# Reading the interface between a minibinder and an MxaD family protein

The target is an MxaD family protein from a Verrucomicrobiota bacterium: MPQVFVSSVVNGPAEQVWAMIRRFDAVAHWLPFVKSSPIEDGGDPTRVGCVRVLTQTDGEVFREILVALSDAERCYSYTFVSSPVPVRNHRTTLRVLPITDGDCSYVEWSSRFEIAPEHESQLVELMNRNFQAGLRSLAEKFRGWPQDALRSP

The starting binder has 92 residues: MERERVERILERLREAVKSDPSRKKLRAVVLFLLNNAEFFAAYGVDEEAFLSFDLPLNGVEGRIRIVKDEDGSVRVILFGELLKEIDEEVER

Folding the sequences together gives this model.
């Protein structure tokens, strides 16, 4: 069971929401706390095994490796190669599910890890806050998405 | 493959305006493009604008261009009759 689990509704179809986030280096475009997130060595950002170098606006740097990506399931998972956070067995998953009653999507972002017990609640609170802010920003990116004209208000 | 995904996004936006060419719909499309200009930047089709997006509008065509200025700022530029419909919502 993941210690971190956040979700949000995004007002866009799952295919289009996924298209905007599926590249592992795309987080710099939709997360407000990420300054840059290039793929190390300039590789394919959708290839399992690629590493993104994520620099936050506060200067903290994470090297993260893509361990799974499925376009059919509209999800990807990653873990740390190096991190200022002392975790083990970390795995984080971003997933998009369609909401069939309209042009909406359910997006969830979850993380599982091991950390010394005295640090766990602080990390869980921080990650919940950051992930929720990230999903809120993604939802804002879709505020102007035109809705299905056939659906009655 | 990635260009195809972007083109599908743009086609959905064109279809939305074509099916409802109201001022409200046009403003929604312009705001979406502005809010996501950095996403579209890698898929531009000419050297002065990284997106050129034509809309057929009531028998008159309008054009939306997303341009990146030398200082790194991003602008959405509206041409033709489209400018008359939505110019006050898009601050430049």
């Amino acid at each position: 069971m993941p210690q971190v689990f956040v979700s949000s509704v995004v007002n866009g179809p799952a295919e289009q929401v996924w298209a905007m986030i599926r590249r592992f280096d795309a987080v710099a475009h939709w997360l407000p706390f990420v300054k840059s997130s290039p793929i190390e060595d300039g590789g394919d950002p959708t290839r399992v095994g690629c590493v993104r170098v994520l620099t936050q606006t506060d200067g903290e740097v994470f090297r993260e490796i893509l361990v799974a990506l499925s376009d059919a399931e509209r999800c990807y998972s990653y873990t740390f190669v190096s991190s200022p956070v002392p975790v083990r067995n970390h795995r984080t998953t971003l997933r998009v599910l369609p909401i069939t009653d309209g042009d909406c999507s359910y997006v969830e972002w979850s993380s599982r890890f091991e950390i010394a017990p005295e640090h766990e609640s602080q990390l869980v609170e921080l990650m919940n806050r950051n992930f929720q802010a990230g999903l809120r920003s993604l939802a804002e990116k879709f505020r102007g998405w035109p809705q299905d004209a056939l659906r009655s208000p | 493959m990635e260009r195809e995904r972007v083109e599908r996004i743009l086609e959905r936006l064109r279809e939305a305006v074509k099916s409802d060419p109201s001022r409200k719909k046009l403003r929604a499309v312009v705001l979406f493009l502005l809010n996501n200009a950095e996403f579209f930047a890698a898929y531009g089709v000419d050297e002065e604008a990284f997106l050129s997006f034509d809309l057929p509008l009531n028998g008159v065509e309008g054009r939306i261009r997303i341009v990146k200025d030398e200082d790194g700022s991003v602008r959405v530029i509206l041409f033709g009759e489209l400018l008359k419909e939505i110019d006050e919502e898009v601050e430049r």

The site spans two main stretches of the target. One runs from P13 to H29 and includes A19, M20, R22 and R23. The other leads from a helix at K141 into a loop carrying G144, W145 and P146. The binder faces them with its first two helices.

All structures here are computer models, and every effect on binding is predicted from them rather than measured. Each design makes substitutions in the reference, the best binder so far.

## Helix 1 and the middle of helix 2

Is predicted binding enhanced by R5D with L13K? No, it is greatly diminished. In the reference, binder R5 lies against target A19 and R22 and pairs with D71, while binder L13 rests on target W145 and P146. The variant has no reliable pose. Burying lysine's charge against those rings is a plausible cost, though the two substitutions cannot be separated.

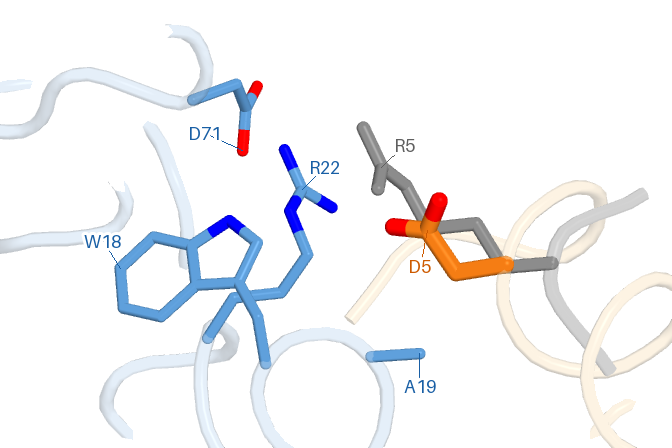
R5D overlaid on the reference pose, with the old side chain gray, the new one orange, and target W18, A19, R22 and D71 blue. Each close-up shows one of several predicted models, with close polar atoms joined by dashes; the text follows the consensus of the predictions, so the two can differ.

How, do F32I and N35Q change binding? They are predicted to erode it severely. Binder F32 reaches target M20, F142, G144 and W145, and binder N35 makes a backbone hydrogen bond to target K141. The new contacts are uncertain, but isoleucine probably cannot span both stretches as an aromatic ring does.

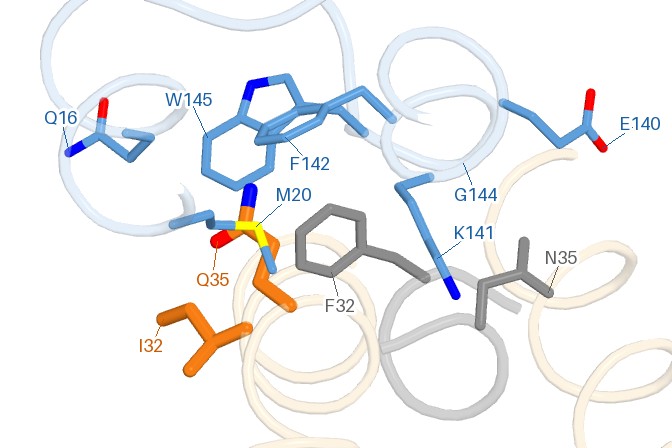
F32I and N35Q overlaid on the reference pose, near target M20, K141, F142 and W145.

Do E2V, F32A and F39L weaken or strengthen binding? They weaken it greatly in the prediction, leaving no trustworthy placement. Valine cannot keep binder E2's salt bridge to target R22, and the binder gives up two rings that touch target M20. Lost charge pairing and lost packing may both contribute.

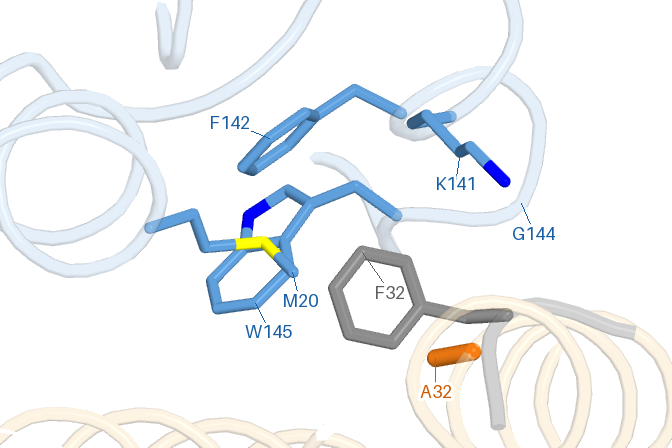
F32A overlaid on the reference pose, beside target M20, F142 and W145.

## Around target A19, R22 and P146

What do R5E, A28S and V60E do to recognition of the target? Predicted recognition improves greatly, and this design becomes the reference. Binder R5, despite its bridge to target D71, holds a positive charge near target R22. E5 instead forms salt bridges with both R22 and R23, although binder E2 loses its bridge to R22. Binder position 28 shifts from target G144 to P146, and position 60 makes no lasting contact. Charge reversal is the likeliest explanation, but it is not tested alone.

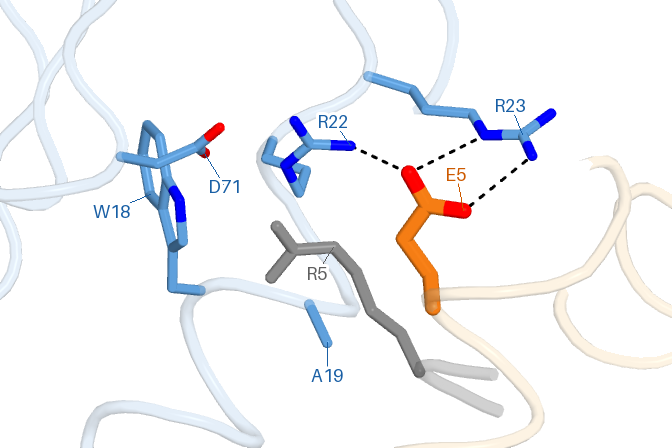
R5E beside target A19, R22, R23 and D71.

Weaker or stronger: the binder with I9V and E38H? Much weaker, by prediction. Binder I9 nestles among target Q16, A19, M20 and W145, whereas binder E38 only grazes target H29. The shorter valine may underfill that space, though there is no dependable pose to confirm it.

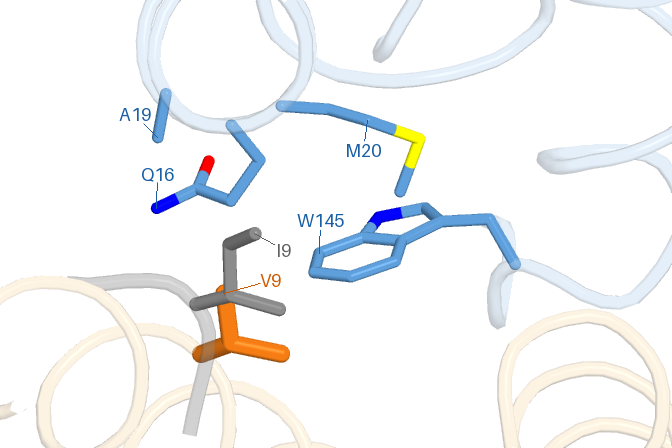
I9V with target Q16, A19, M20 and W145.

Is predicted binding enhanced by K25F, A37L and I86V? No, it is diminished. Binder K25 lies on target P146 and hydrogen-bonds to the backbone of Q147. Phenylalanine touches both but lacks a side-chain donor, which may explain the loss. Binder positions 37 and 86 have no regular target contact, so any effect there is probably indirect.

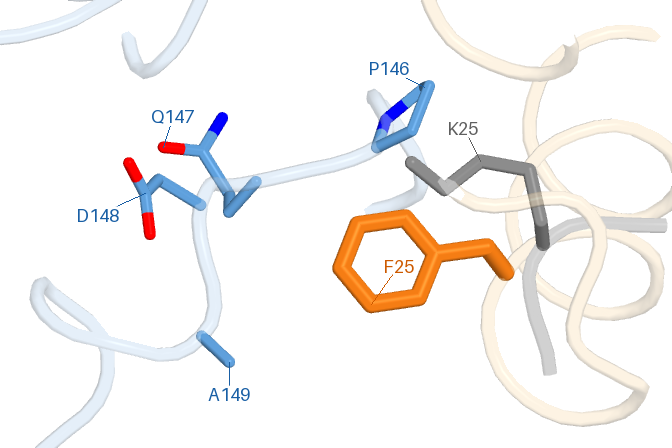
K25F beside target P146 and Q147.

How do E5L and R8P change binding? They are expected to erode it. Binder L5 still touches target R23 but forms neither salt bridge. Binder P8 keeps a backbone hydrogen bond to target Q16, loses arginine's pairing with target E15, and may strain helix 1. Hydrogen bonds from binder N35 and Y43 also disappear.

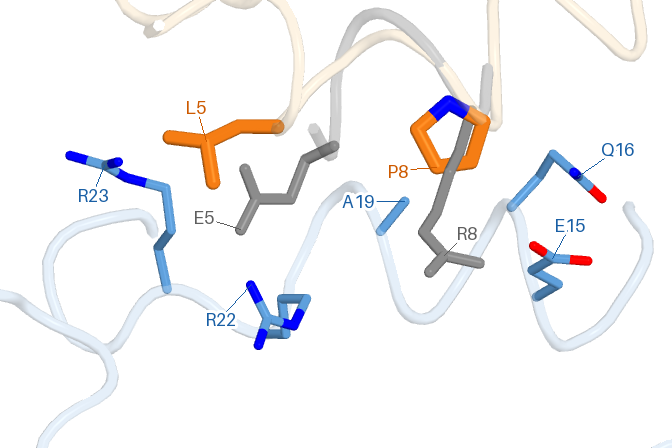
E5L and R8P facing target E15, Q16, R22 and R23.

Do S19R and S28A weaken or strengthen binding? They strengthen it in the model, and both pass into the new reference. Binder position 28, now alanine again, still rests on target P146, while position 19 has no persistent contact before or after. Binder R8 gains packing against target E15. Alanine may suit a helix and a nonpolar neighbour better than serine, but the contacts do not settle which substitution helps.

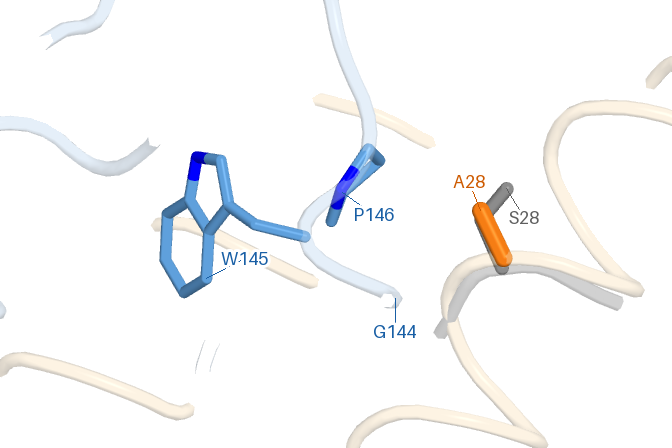
S28A beside target G144, W145 and P146.

How does recognition fare with I9S, K24M and E91Q? It is predicted to suffer badly. Binder S9 hydrogen-bonds to target Q16 but gives up isoleucine's packing on Q16, A19, M20 and W145. Binder positions 24 and 91 lose only glancing contacts. As with valine, too little nonpolar bulk at position 9 is a reasonable reading.

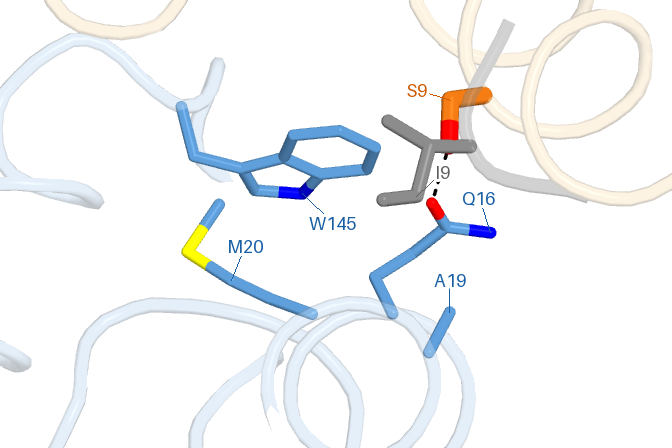
I9S among target Q16, A19, M20 and W145.

## The rim and the binder's ends

Weaker or stronger: the binder with M1D, K25M and A42T? Weaker, the model predicts. Binder M25 stays on target P146 but, like phenylalanine, loses the hydrogen bond to Q147, again suggesting a role for lysine's amino group. Binder position 42 keeps its contact with target H29, and position 1 remains unengaged. Binder E5 and R8 also lose contacts.

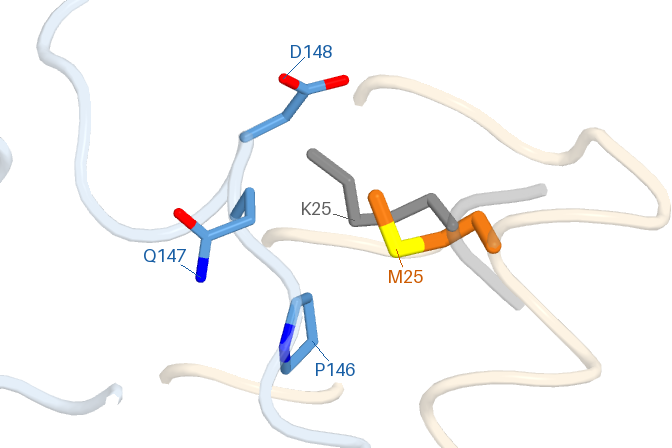
K25M near target P146, Q147 and D148.

Is predicted binding enhanced by E2Q, R8V and R12A? No, it is essentially unaltered, and the reference stays. Binder A12 still touches target Q16 and W145 but loses the salt bridge to D103, the hydrogen bond to Q16 and the contact with P13. Binder V8 adds packing on target Q16 and A19, while binder Q2 keeps the backbone hydrogen bond to target R23. Either the lost contacts matter little or the new packing compensates.

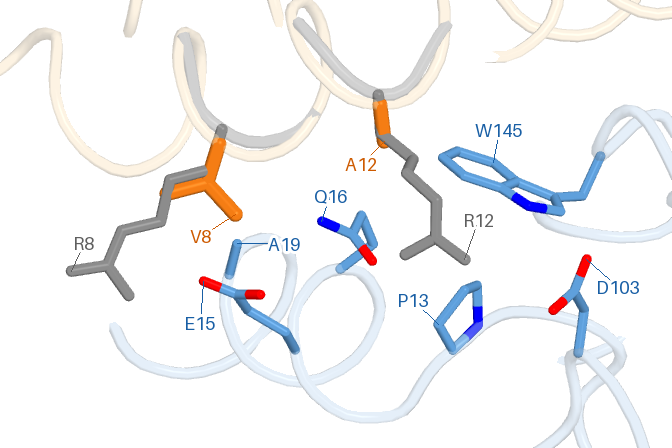
R12A and R8V with target E15, Q16, A19, D103 and W145.

What, briefly, do M1W, K25T and L31Q do to binding? They erode it sharply in the prediction. Binder W1 now lies on target A19 and M20, but binder T25 lets go of target P146 and Q147, and binder position 31 trades packing on target G144 for a brush with R143. Binder E5 also loses packing on target R22 and R23. The binder seems to settle differently, with new contacts that do not repay the old.

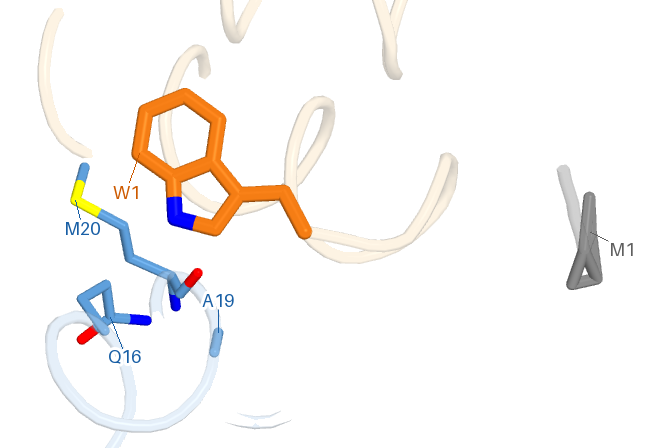
M1W near target Q16, A19 and M20, with the reference binder overlaid on the new pose.

Do R3M and R92V weaken or strengthen binding? They weaken predicted binding. Binder position 3 only skims target R23 with either side chain, and binder position 92 loses a faint contact with target R143. These contacts do not explain the result.

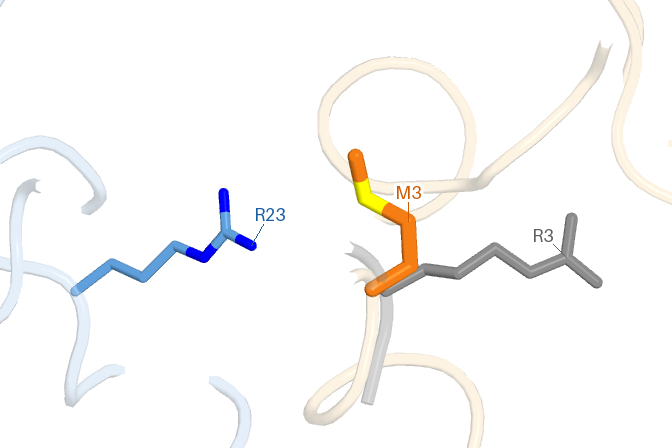
R3M beside target R23.

## Across the face of both helices

Can you anticipate how E5Y, L31W and N36D affect recognition? Modelled recognition suffers greatly, and no credible pose emerges. Tyrosine lacks the charge that pairs binder E5 with target R22 and R23. Tryptophan may crowd target G144, and aspartate cannot donate a side-chain hydrogen bond to the backbone of target K141 as binder N36 can. Any of these could contribute.

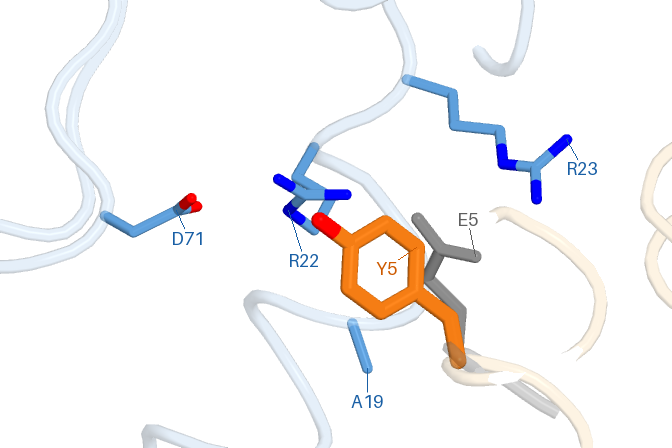
E5Y overlaid on the reference pose, near target A19, R22, R23 and D71.

Weaker or stronger: the binder with I9Q, R12M and V29F? Far weaker by prediction, with its placement unresolved. Glutamine brings a polar group to binder I9's largely nonpolar surroundings, and phenylalanine may be too large where binder V29 meets target P146. Methionine cannot keep binder R12's polar contacts, though the design containing R12A tolerates their loss.

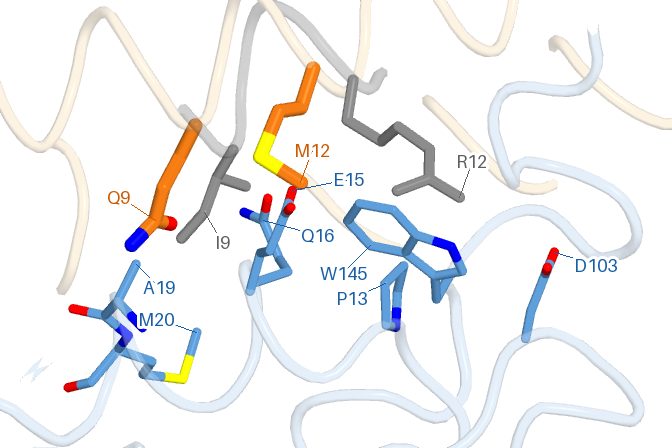
I9Q and R12M with target Q16, A19, M20, D103 and W145.

Is predicted binding enhanced by E5Y with E38V? No, it is greatly diminished. Binder Y5 touches target A19 and R22 and hydrogen-bonds to D71, but both salt bridges vanish, and binder I9 loses contact with target M20. Binder position 38 hardly reaches target H29 either way. The missing negative charge at position 5 is again a likely cause.

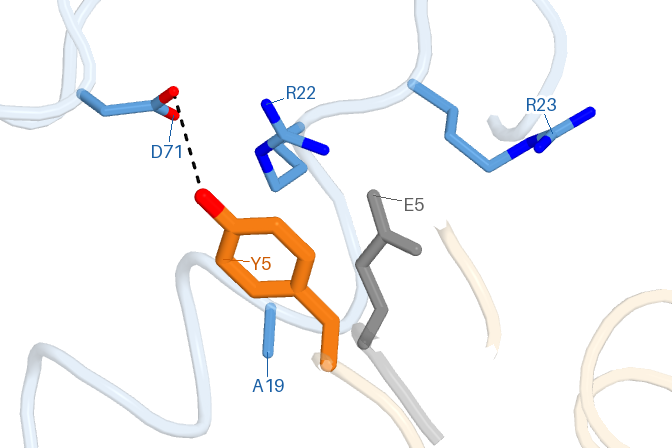
E5Y among target A19, R22, R23 and D71.

How do L13F, K25P and D87L change binding? They are predicted to erode it heavily, and the pose is too uncertain to read. Phenylalanine may overfill binder L13's place against target W145 and P146. Proline cannot make binder K25's hydrogen bond to target Q147 and may distort helix 2. Binder D87 has no settled target contact to lose.

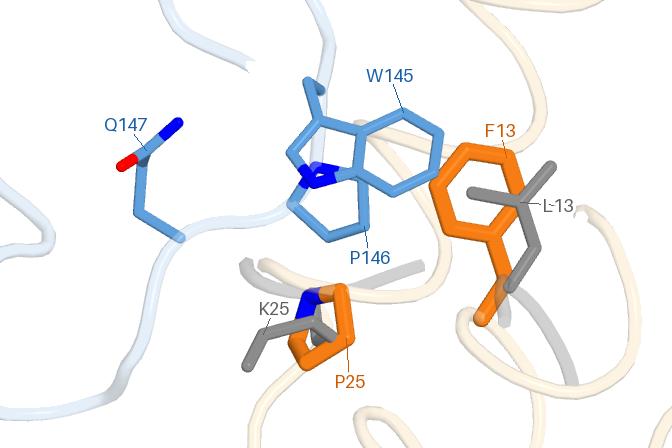
L13F and K25P overlaid on the reference pose, beside target W145, P146 and Q147.

## The whole interface

The best design carries R5E, S19R and V60E, and is predicted to bind far better than the start: MEREEVERILERLREAVKRDPSRKKLRAVVLFLLNNAEFFAAYGVDEEAFLSFDLPLNGEEGRIRIVKDEDGSVRVILFGELLKEIDEEVER

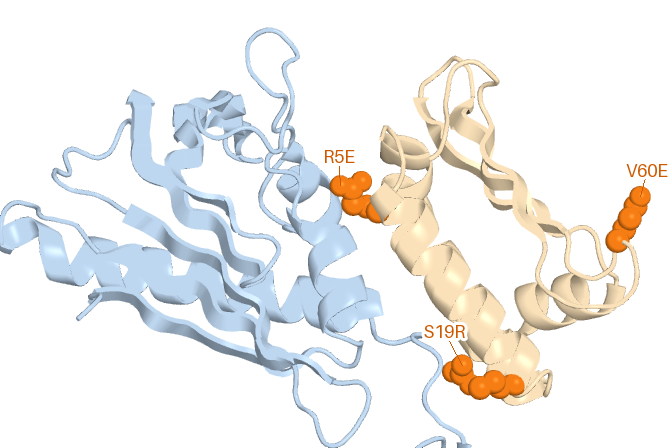
The final complex, with the target pale blue, the binder pale orange and the side chains that differ from the start as orange spheres.

What does this target want from a binder? The predictions favor a nonpolar centre: binder I9 and F32 against target M20 and W145, binder F39 on target M20, and binder L13, A28, V29 and L31 along the target's G144 to P146 loop. Around it they favor glutamate at binder position 5, facing target R22 and R23, and hydrogen-bond donors at binder K25 and N36, facing the target backbone. Binder positions 8 and 12 appear more tolerant, at least of valine and alanine together.

Because the substitutions come in groups, these preferences remain inferences. The predictions argue against shrinking the central side chains, making them polar, forcing large rings against the target loop, placing proline in the contact helices, or giving up the negative charge at binder position 5.